# Reading a nanobody interface on NPY3, mutation by mutation

The surface this nanobody covers on Arabidopsis thaliana NPY3, a phototropic-responsive NPH3 family protein, is mostly helical, with acidic and basic side chains interspersed among nonpolar patches. All structures and outcomes here come from computational predictions of the interface, not from measurements.

Target sequence: DWWVEDLAELSIDLFKRVVSTIRRKGGVLPEVIGEALEVYAAKRIPGFMIQNDDNDDEEDVMEQRSLLETLVSMLPSEKQSVSCGFLIKLLKSSVSFECGEEERKELSRRIGEKLEEANVGDLLIRAPEGGETVYDIDIVETLIDEFVTQTEKRDELDCSDDINDSSKANVAKLIDGYLAEISRIETNLSTTKFITIAEKVSTFPRQSHDGVYRAIDMFLKQHPGITKSEKKSSSKLMDCRKLSPEACAHAVQNERLPLRVVVQILFFEQVR

Starting nanobody: AVQLQASGGGFVQPGGSLRLSCAASGFEFDNYDMNWFRQAPGKEREFVSSISSSGYSTYYADSVKGRFTISRDNSKNTVYLQMNSLRAEDTATYYCAAQWGYEPSEYQYWGQGTQVTVSS

In silico complex, binder last:
Amino acid sequence: DWWVEDLAELSIDLFKRVVSTIRRKGGVLPEVIGEALEVYAAKRIPGFMIQNDDNDDEEDVMEQRSLLETLVSMLPSEKQSVSCGFLIKLLKSSVSFECGEEERKELSRRIGEKLEEANVGDLLIRAPEGGETVYDIDIVETLIDEFVTQTEKRDELDCSDDINDSSKANVAKLIDGYLAEISRIETNLSTTKFITIAEKVSTFPRQSHDGVYRAIDMFLKQHPGITKSEKKSSSKLMDCRKLSPEACAHAVQNERLPLRVVVQILFFEQVR
Amino acid sequence: AVQLQASGGGFVQPGGSLRLSCAASGFEFDNYDMNWFRQAPGKEREFVSSISSSGYSTYYADSVKGRFTISRDNSKNTVYLQMNSLRAEDTATYYCAAQWGYEPSEYQYWGQGTQVTVSS
């Protein structure tokens, strides 16, 4: 809508007052409010649209934090009002500008509602300085937990089974890809963290377990120092019966896998 | 059946641009890294570029860095190579290949290639 760009010229205080008045009177769809917020953020938050992690900090970091916290407080509650991509950009900015816990919690909850819309790259959120890893893995865990919590509520209502299965399948594919990518990048990723994340989506429907296998293989390759017990625990994440013929062919030649897993795959391949 | 259909090649003047596409079918595209290779007549096939299965990580041969950009669209099962500032030495048949892991020899499926000719 054309007036949305005009609102982006206002100070944050005036913007908030105008948007609040519009919402109070009604007659404007939540999606239009979401658009107004997105246009405002794109104009006023440095690097927002480019997804630049450059923190060329000025004394106005506190001003940007306040602006961001205000925008988060203004988000319409309706799921369709804002995109997952916009929410993730807000979350990335909230980390960069050190927004309060309440704002990050709300963003995480909202992202969890729409997690199936995310890409692997969206989940690669820079960790705070001094962390063990380049990317923040705990924040992704939180997003998955929010998704799981919300899908469990919908399952209890017994009225969205097909939609929930489609969303779960998309999230499973997303998280399998994320685990493969983060395993490639992070030399300090612990076996416990890898398994914890994978288990959150282990029961979700999948066309095959090829993605799970690939994530496990990437992890094993990049972490050659892990113990035999850790290898065994990681390998249990996949169901060998659900591997495609192509994945089975790869796996039976894979020296990184425990021998018992290879034997199991050979057995199941014969009975197909 | 696995298919990798490369297209977008052609004749172009030095300094020009081309965009190659490689459409995939018959396998779970999202589980594969995608690669571009090229081969000029009488020369060995050489690596050009690769992109991870998620699209996040990209790699380029030194000879094409800054001029070529690889991308992928997993919803369309397609990988792309945007080639800018083309030079005569870029003349080759360009092949796309699917790769299971990040080791070059693992589970490669190959396309038929598309010809790129750079000449004044």

Numbering runs sequentially along each chain, not by an antibody scheme. Each variant is built on the current lead, initially the starting nanobody.

## Y to H at position 56

With Y to H at position 56 in CDR2, the predicted hold is neither tighter nor looser. Tyrosine lies against target G121, L124, E181 and I185 and hydrogen-bonds to Y135. The smaller histidine keeps only the L124 contact and the Y135 bond, which may be enough here. Tyrosine stays.

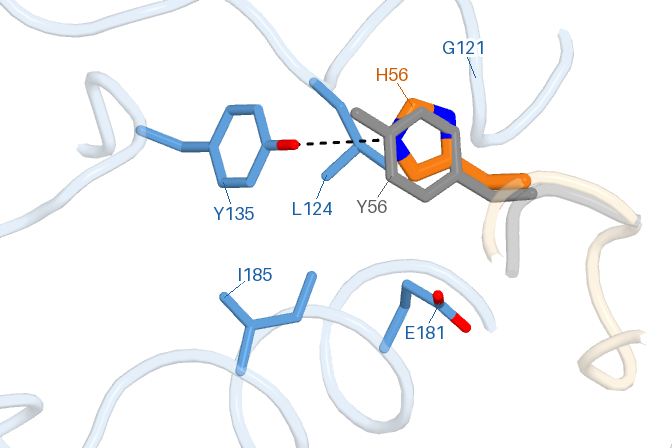
Y to H at position 56 near target G121, L124, Y135, E181 and I185, with the old side chain gray, the new one orange and the target blue. Here and below, any dashes link polar atoms that lie close in one sampled model; the description keeps to bonds found in a majority of the models.

## E to T at position 28

Against the current lead, E to T at position 28 in CDR1 is predicted to bind far better. Glutamate hydrogen-bonds to target S208 but sits near the similarly negative D210. Threonine makes no lasting contact, while binder Y32, S54 and S57 gain contacts with target E246, E181 and R184, respectively. Withdrawing a long, acidic side chain may let the loops settle better. This becomes the current lead.

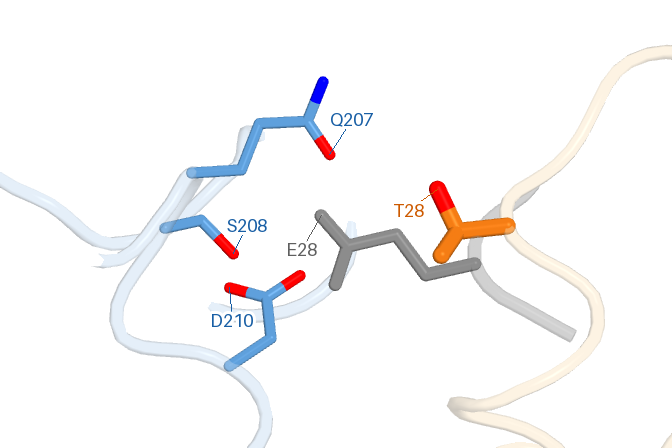
E to T at position 28, with target Q207, S208 and D210.

## S to D at position 52, E to L at position 106

Combine S to D at position 52 with E to L at position 106, and modelled binding drops sharply. In CDR2, serine's hydrogen bond to target E181 gives way to an acid facing an acid. Binder S54 also loses E181, and binder D33 loses its salt bridge to target R184. In CDR3, leucine rests against target H250 where glutamate hydrogen-bonds. Repulsion at E181 is a plausible cause, though neither mutation is isolated. Both are dropped.

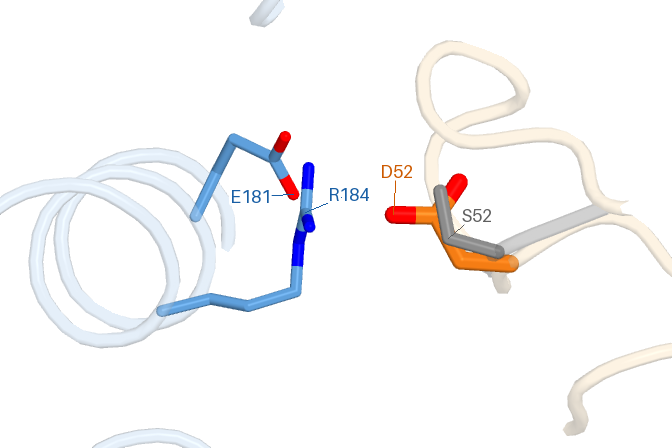
S to D at position 52, with target E181 and R184.

## T to Q at position 28

Changing T to Q at position 28 makes the predicted hold much looser. Glutamine grazes target S208 and D210, which threonine leaves alone, and contacts with target K173 and R184 disappear elsewhere. Since glutamine is neutral, charge alone cannot explain this position, and length may matter too. Threonine stays.

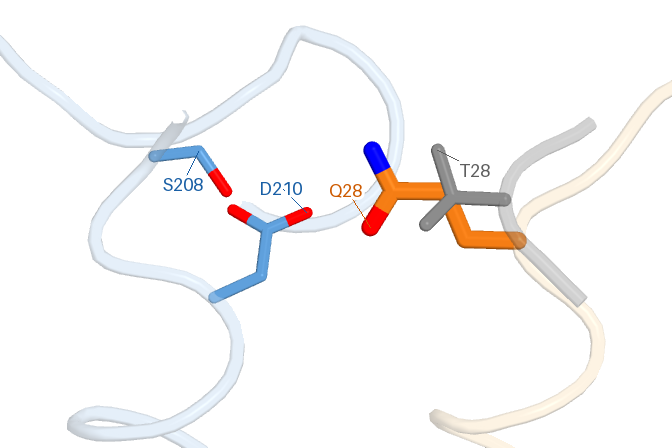
T to Q at position 28, with target S208 and D210.

## T to E at position 28, S to Q at position 53, W to F at position 100

Compared with the current lead, T to E at position 28, S to Q at position 53 and W to F at position 100 together bind slightly better in the prediction. Glutamate returns beside target D210, bonding to S208 and touching Q207. In CDR2, glutamine turns a faint contact with target R214 into a hydrogen bond. In CDR3, phenylalanine retains tryptophan's contacts with target D210, Y213, R214, A247 and H250, losing only E246.

The other mutations may offset a cost from glutamate, but their shares cannot be separated. All three carry forward.

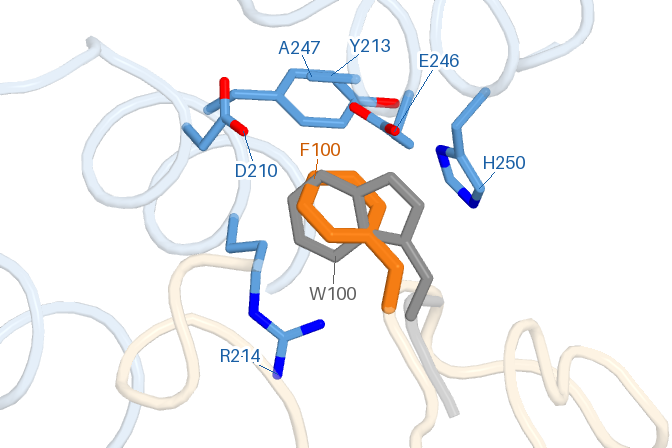
W to F at position 100, with target D210, Y213, R214, E246, A247 and H250.

## E to D at position 28, N to A at position 35, Q to S at position 53

With E to D at position 28, N to A at position 35 and Q to S at position 53, computed binding dips slightly. Aspartate leaves target Q207, S208 and D210 and only brushes K173. Serine keeps the bond to target R214, and position 35 in CDR1 has no stable contact either way. Binder Y109 loses a hydrogen bond to target E246, but no single cause stands out. The current lead stands.

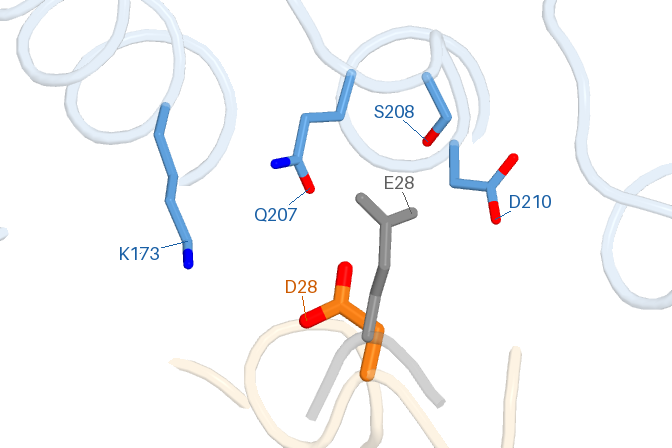
E to D at position 28, with target K173, Q207, S208 and D210.

## N to G at position 35, Q to S at position 53

N to G at position 35 plus Q to S at position 53 leaves the predicted hold about the same. Position 35 remains off the interface, and serine hydrogen-bonds to target R214 as glutamine does, suggesting that the longer side chain is unnecessary. Neither mutation is kept.

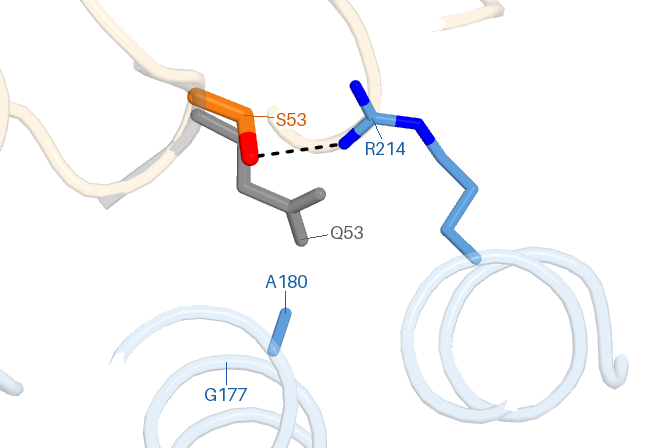
Q to S at position 53, with target G177, A180 and R214.

## S to D at position 57, F to V at position 100, Y to F at position 102

Relative to the current lead, S to D at position 57, F to V at position 100 and Y to F at position 102 are predicted to bind far worse. Beforehand, binder S57 hydrogen-bonds to target E181, F100 sits among target Y213 and its neighbors, and Y102 bonds to the backbone of target R214.

The variant cannot be placed reliably, so its contacts are unknown. Aspartate could repel E181, valine could underfill the aromatic site, and phenylalanine lacks tyrosine's hydroxyl. Any of these could contribute, and all are discarded.

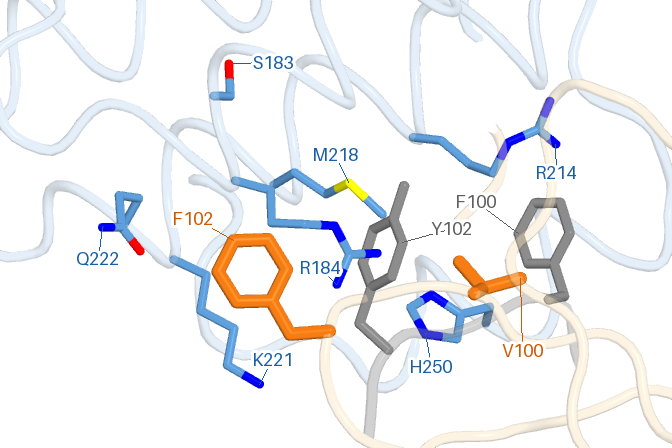
Y to F at position 102 and F to V at position 100, with target residues including R214, M218, K221 and H250.

## E to D at position 28, Q to G at position 53

Pair E to D at position 28 with Q to G at position 53, and modelled binding holds steady. Aspartate again trades the target S208 region for a glancing contact with K173, while glycine gives up the bond to target R214. Binder S54 and S57 gain packing against target E181 and R184, perhaps compensating. The current lead is unchanged.

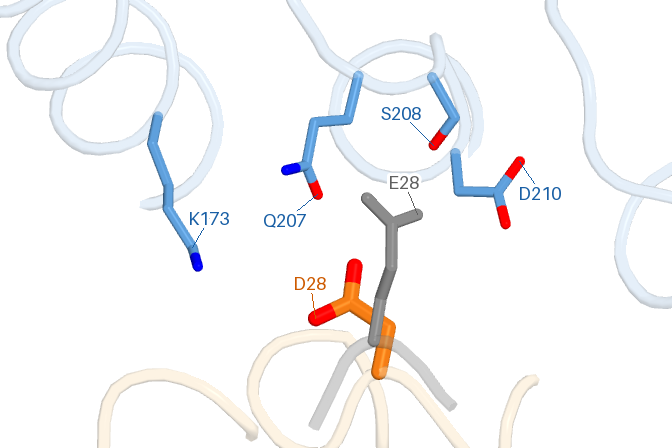
E to D at position 28, with target K173, Q207, S208 and D210.

## E to D at position 28, N to S at 35, Q to S at 53, Y to W at 56, Y to F at 107

This variant combines E to D at position 28, N to S at position 35, Q to S at position 53, Y to W at position 56 and Y to F at position 107, and the predicted hold is slightly tighter. Tryptophan keeps tyrosine's contacts with target G121, L124 and E181, loses I185, and lies against Y135 instead of hydrogen-bonding to it. Serine at 53 preserves the bond to target R214.

Aspartate sheds glutamate's contacts, including the approach to target D210, and binder positions 35 and 107 have no lasting contact before or after. The broader ring may help, but it is not tested alone. All five carry forward.

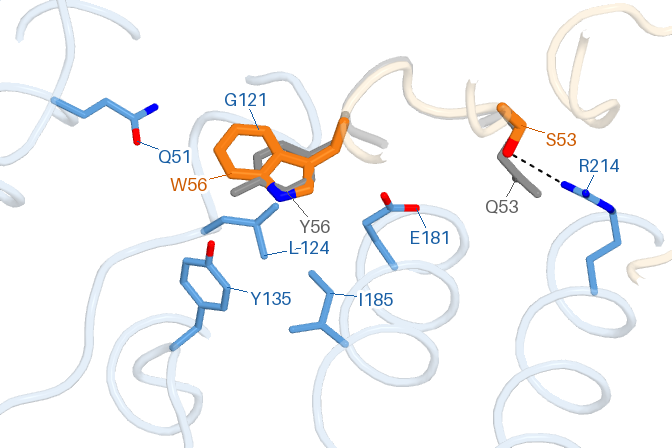
Y to W at position 56 and Q to S at position 53, with target residues including G121, L124, Y135, E181 and R214.

## S to G at positions 35 and 105

Against the current lead, S to G at positions 35 and 105 is expected to bind about equally well. Neither position engages the target in either form. Elsewhere, the binder gains hydrogen bonds to target E246 and loses packing against K173. Both serines stay.

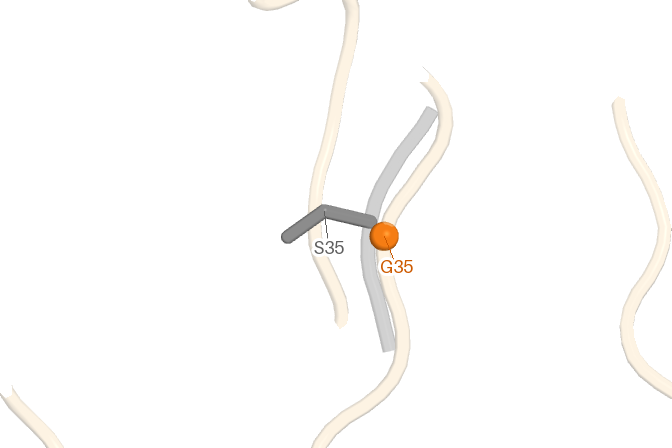
S to G at position 35, with no target residue close enough to draw.

## E to Q at position 106

With E to Q at position 106 in CDR3, modelled binding drops. Glutamate only skims target H250, and glutamine has no stable contact, so direct contacts explain little. Binder E103 loses its salt bridge to target R256 and binder Y102 rearranges its hydrogen bonds, which suggests an indirect effect on the loop. Glutamate stays.

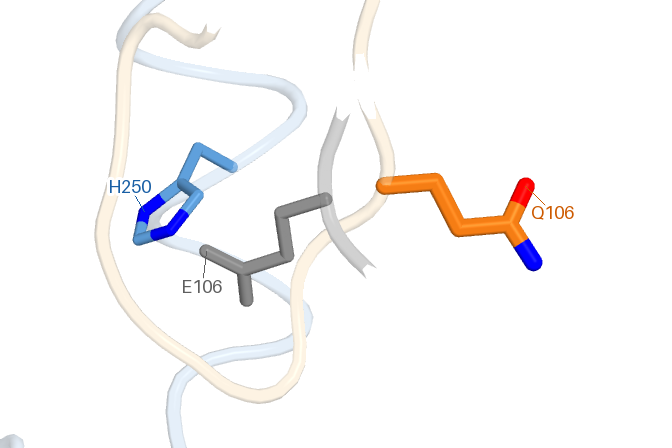
E to Q at position 106, with target H250.

## S to G at position 35, Q to N at position 108

S to G at position 35 with Q to N at position 108 leaves the predicted hold essentially unchanged. Neither the old nor the new residues keep contact with the target. Binder Y32 and Y109 gain hydrogen bonds to target E246 without evident benefit, and the variant is set aside.

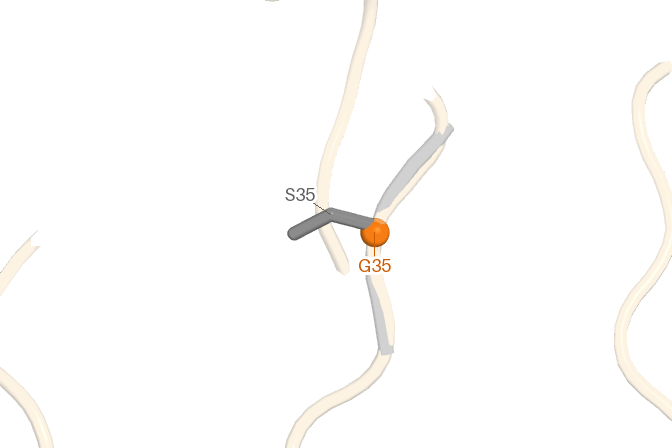
S to G at position 35, with no target residue in drawing range.

## S to E at position 53, S to Y at position 54

Versus the current lead, S to E at position 53 with S to Y at position 54 is predicted to bind worse. Glutamate converts the hydrogen bond with target R214 into a salt bridge. Tyrosine keeps target V120 and reaches K173 and G177, but forfeits serine's bond to E181. That loss, or the added bulk, may outweigh the new contacts. Neither mutation is kept.

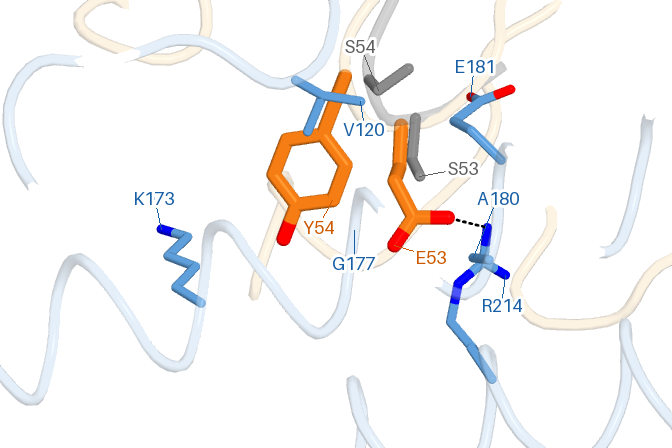
S to Y at position 54 and S to E at position 53, with target V120, K173, G177, A180, E181 and R214.

## What NPY3 wants from a binder

The best design overall carries E to D at position 28, N to S at position 35, Y to W at position 56, W to F at position 100 and Y to F at position 107. It is predicted to bind far better than the start, with a confidently modelled interface.

Final sequence: AVQLQASGGGFVQPGGSLRLSCAASGFDFDNYDMSWFRQAPGKEREFVSSISSSGWSTYYADSVKGRFTISRDNSKNTVYLQMNSLRAEDTATYYCAAQFGYEPSEFQYWGQGTQVTVSS

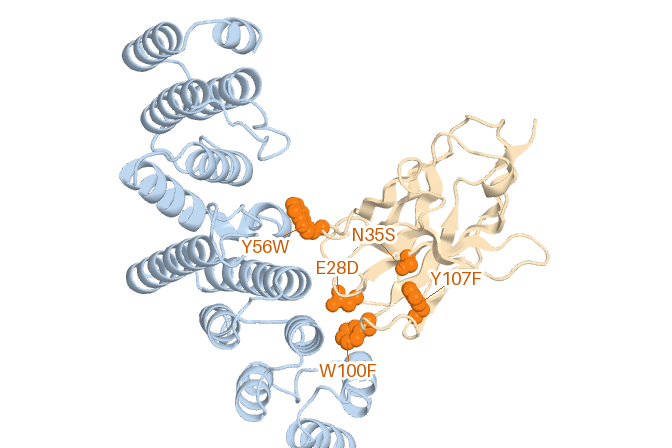
The final complex, with the target pale blue, the binder pale orange and side chains that differ from the start as orange spheres.

The predictions favor aromatic side chains at binder positions 56, 100 and 102, lying against target L124 and Y135, Y213 and H250, and M218 and K221, respectively. Around them, binder acids meet target bases: D30 with K173, D33 with R184 and R214, and E103 with R256, though these acids are never mutated. Target E181 appears best served by small hydrogen-bond donors, the serines at binder positions 52, 54 and 57.

The predictions also favor keeping binder E106 and, in single mutations, threonine over the longer glutamate or glutamine at position 28. With less certainty, because the mutations come in groups, they argue against acids facing target E181, bulk at binder position 54, and removing the ring at 100 or the hydroxyl at 102.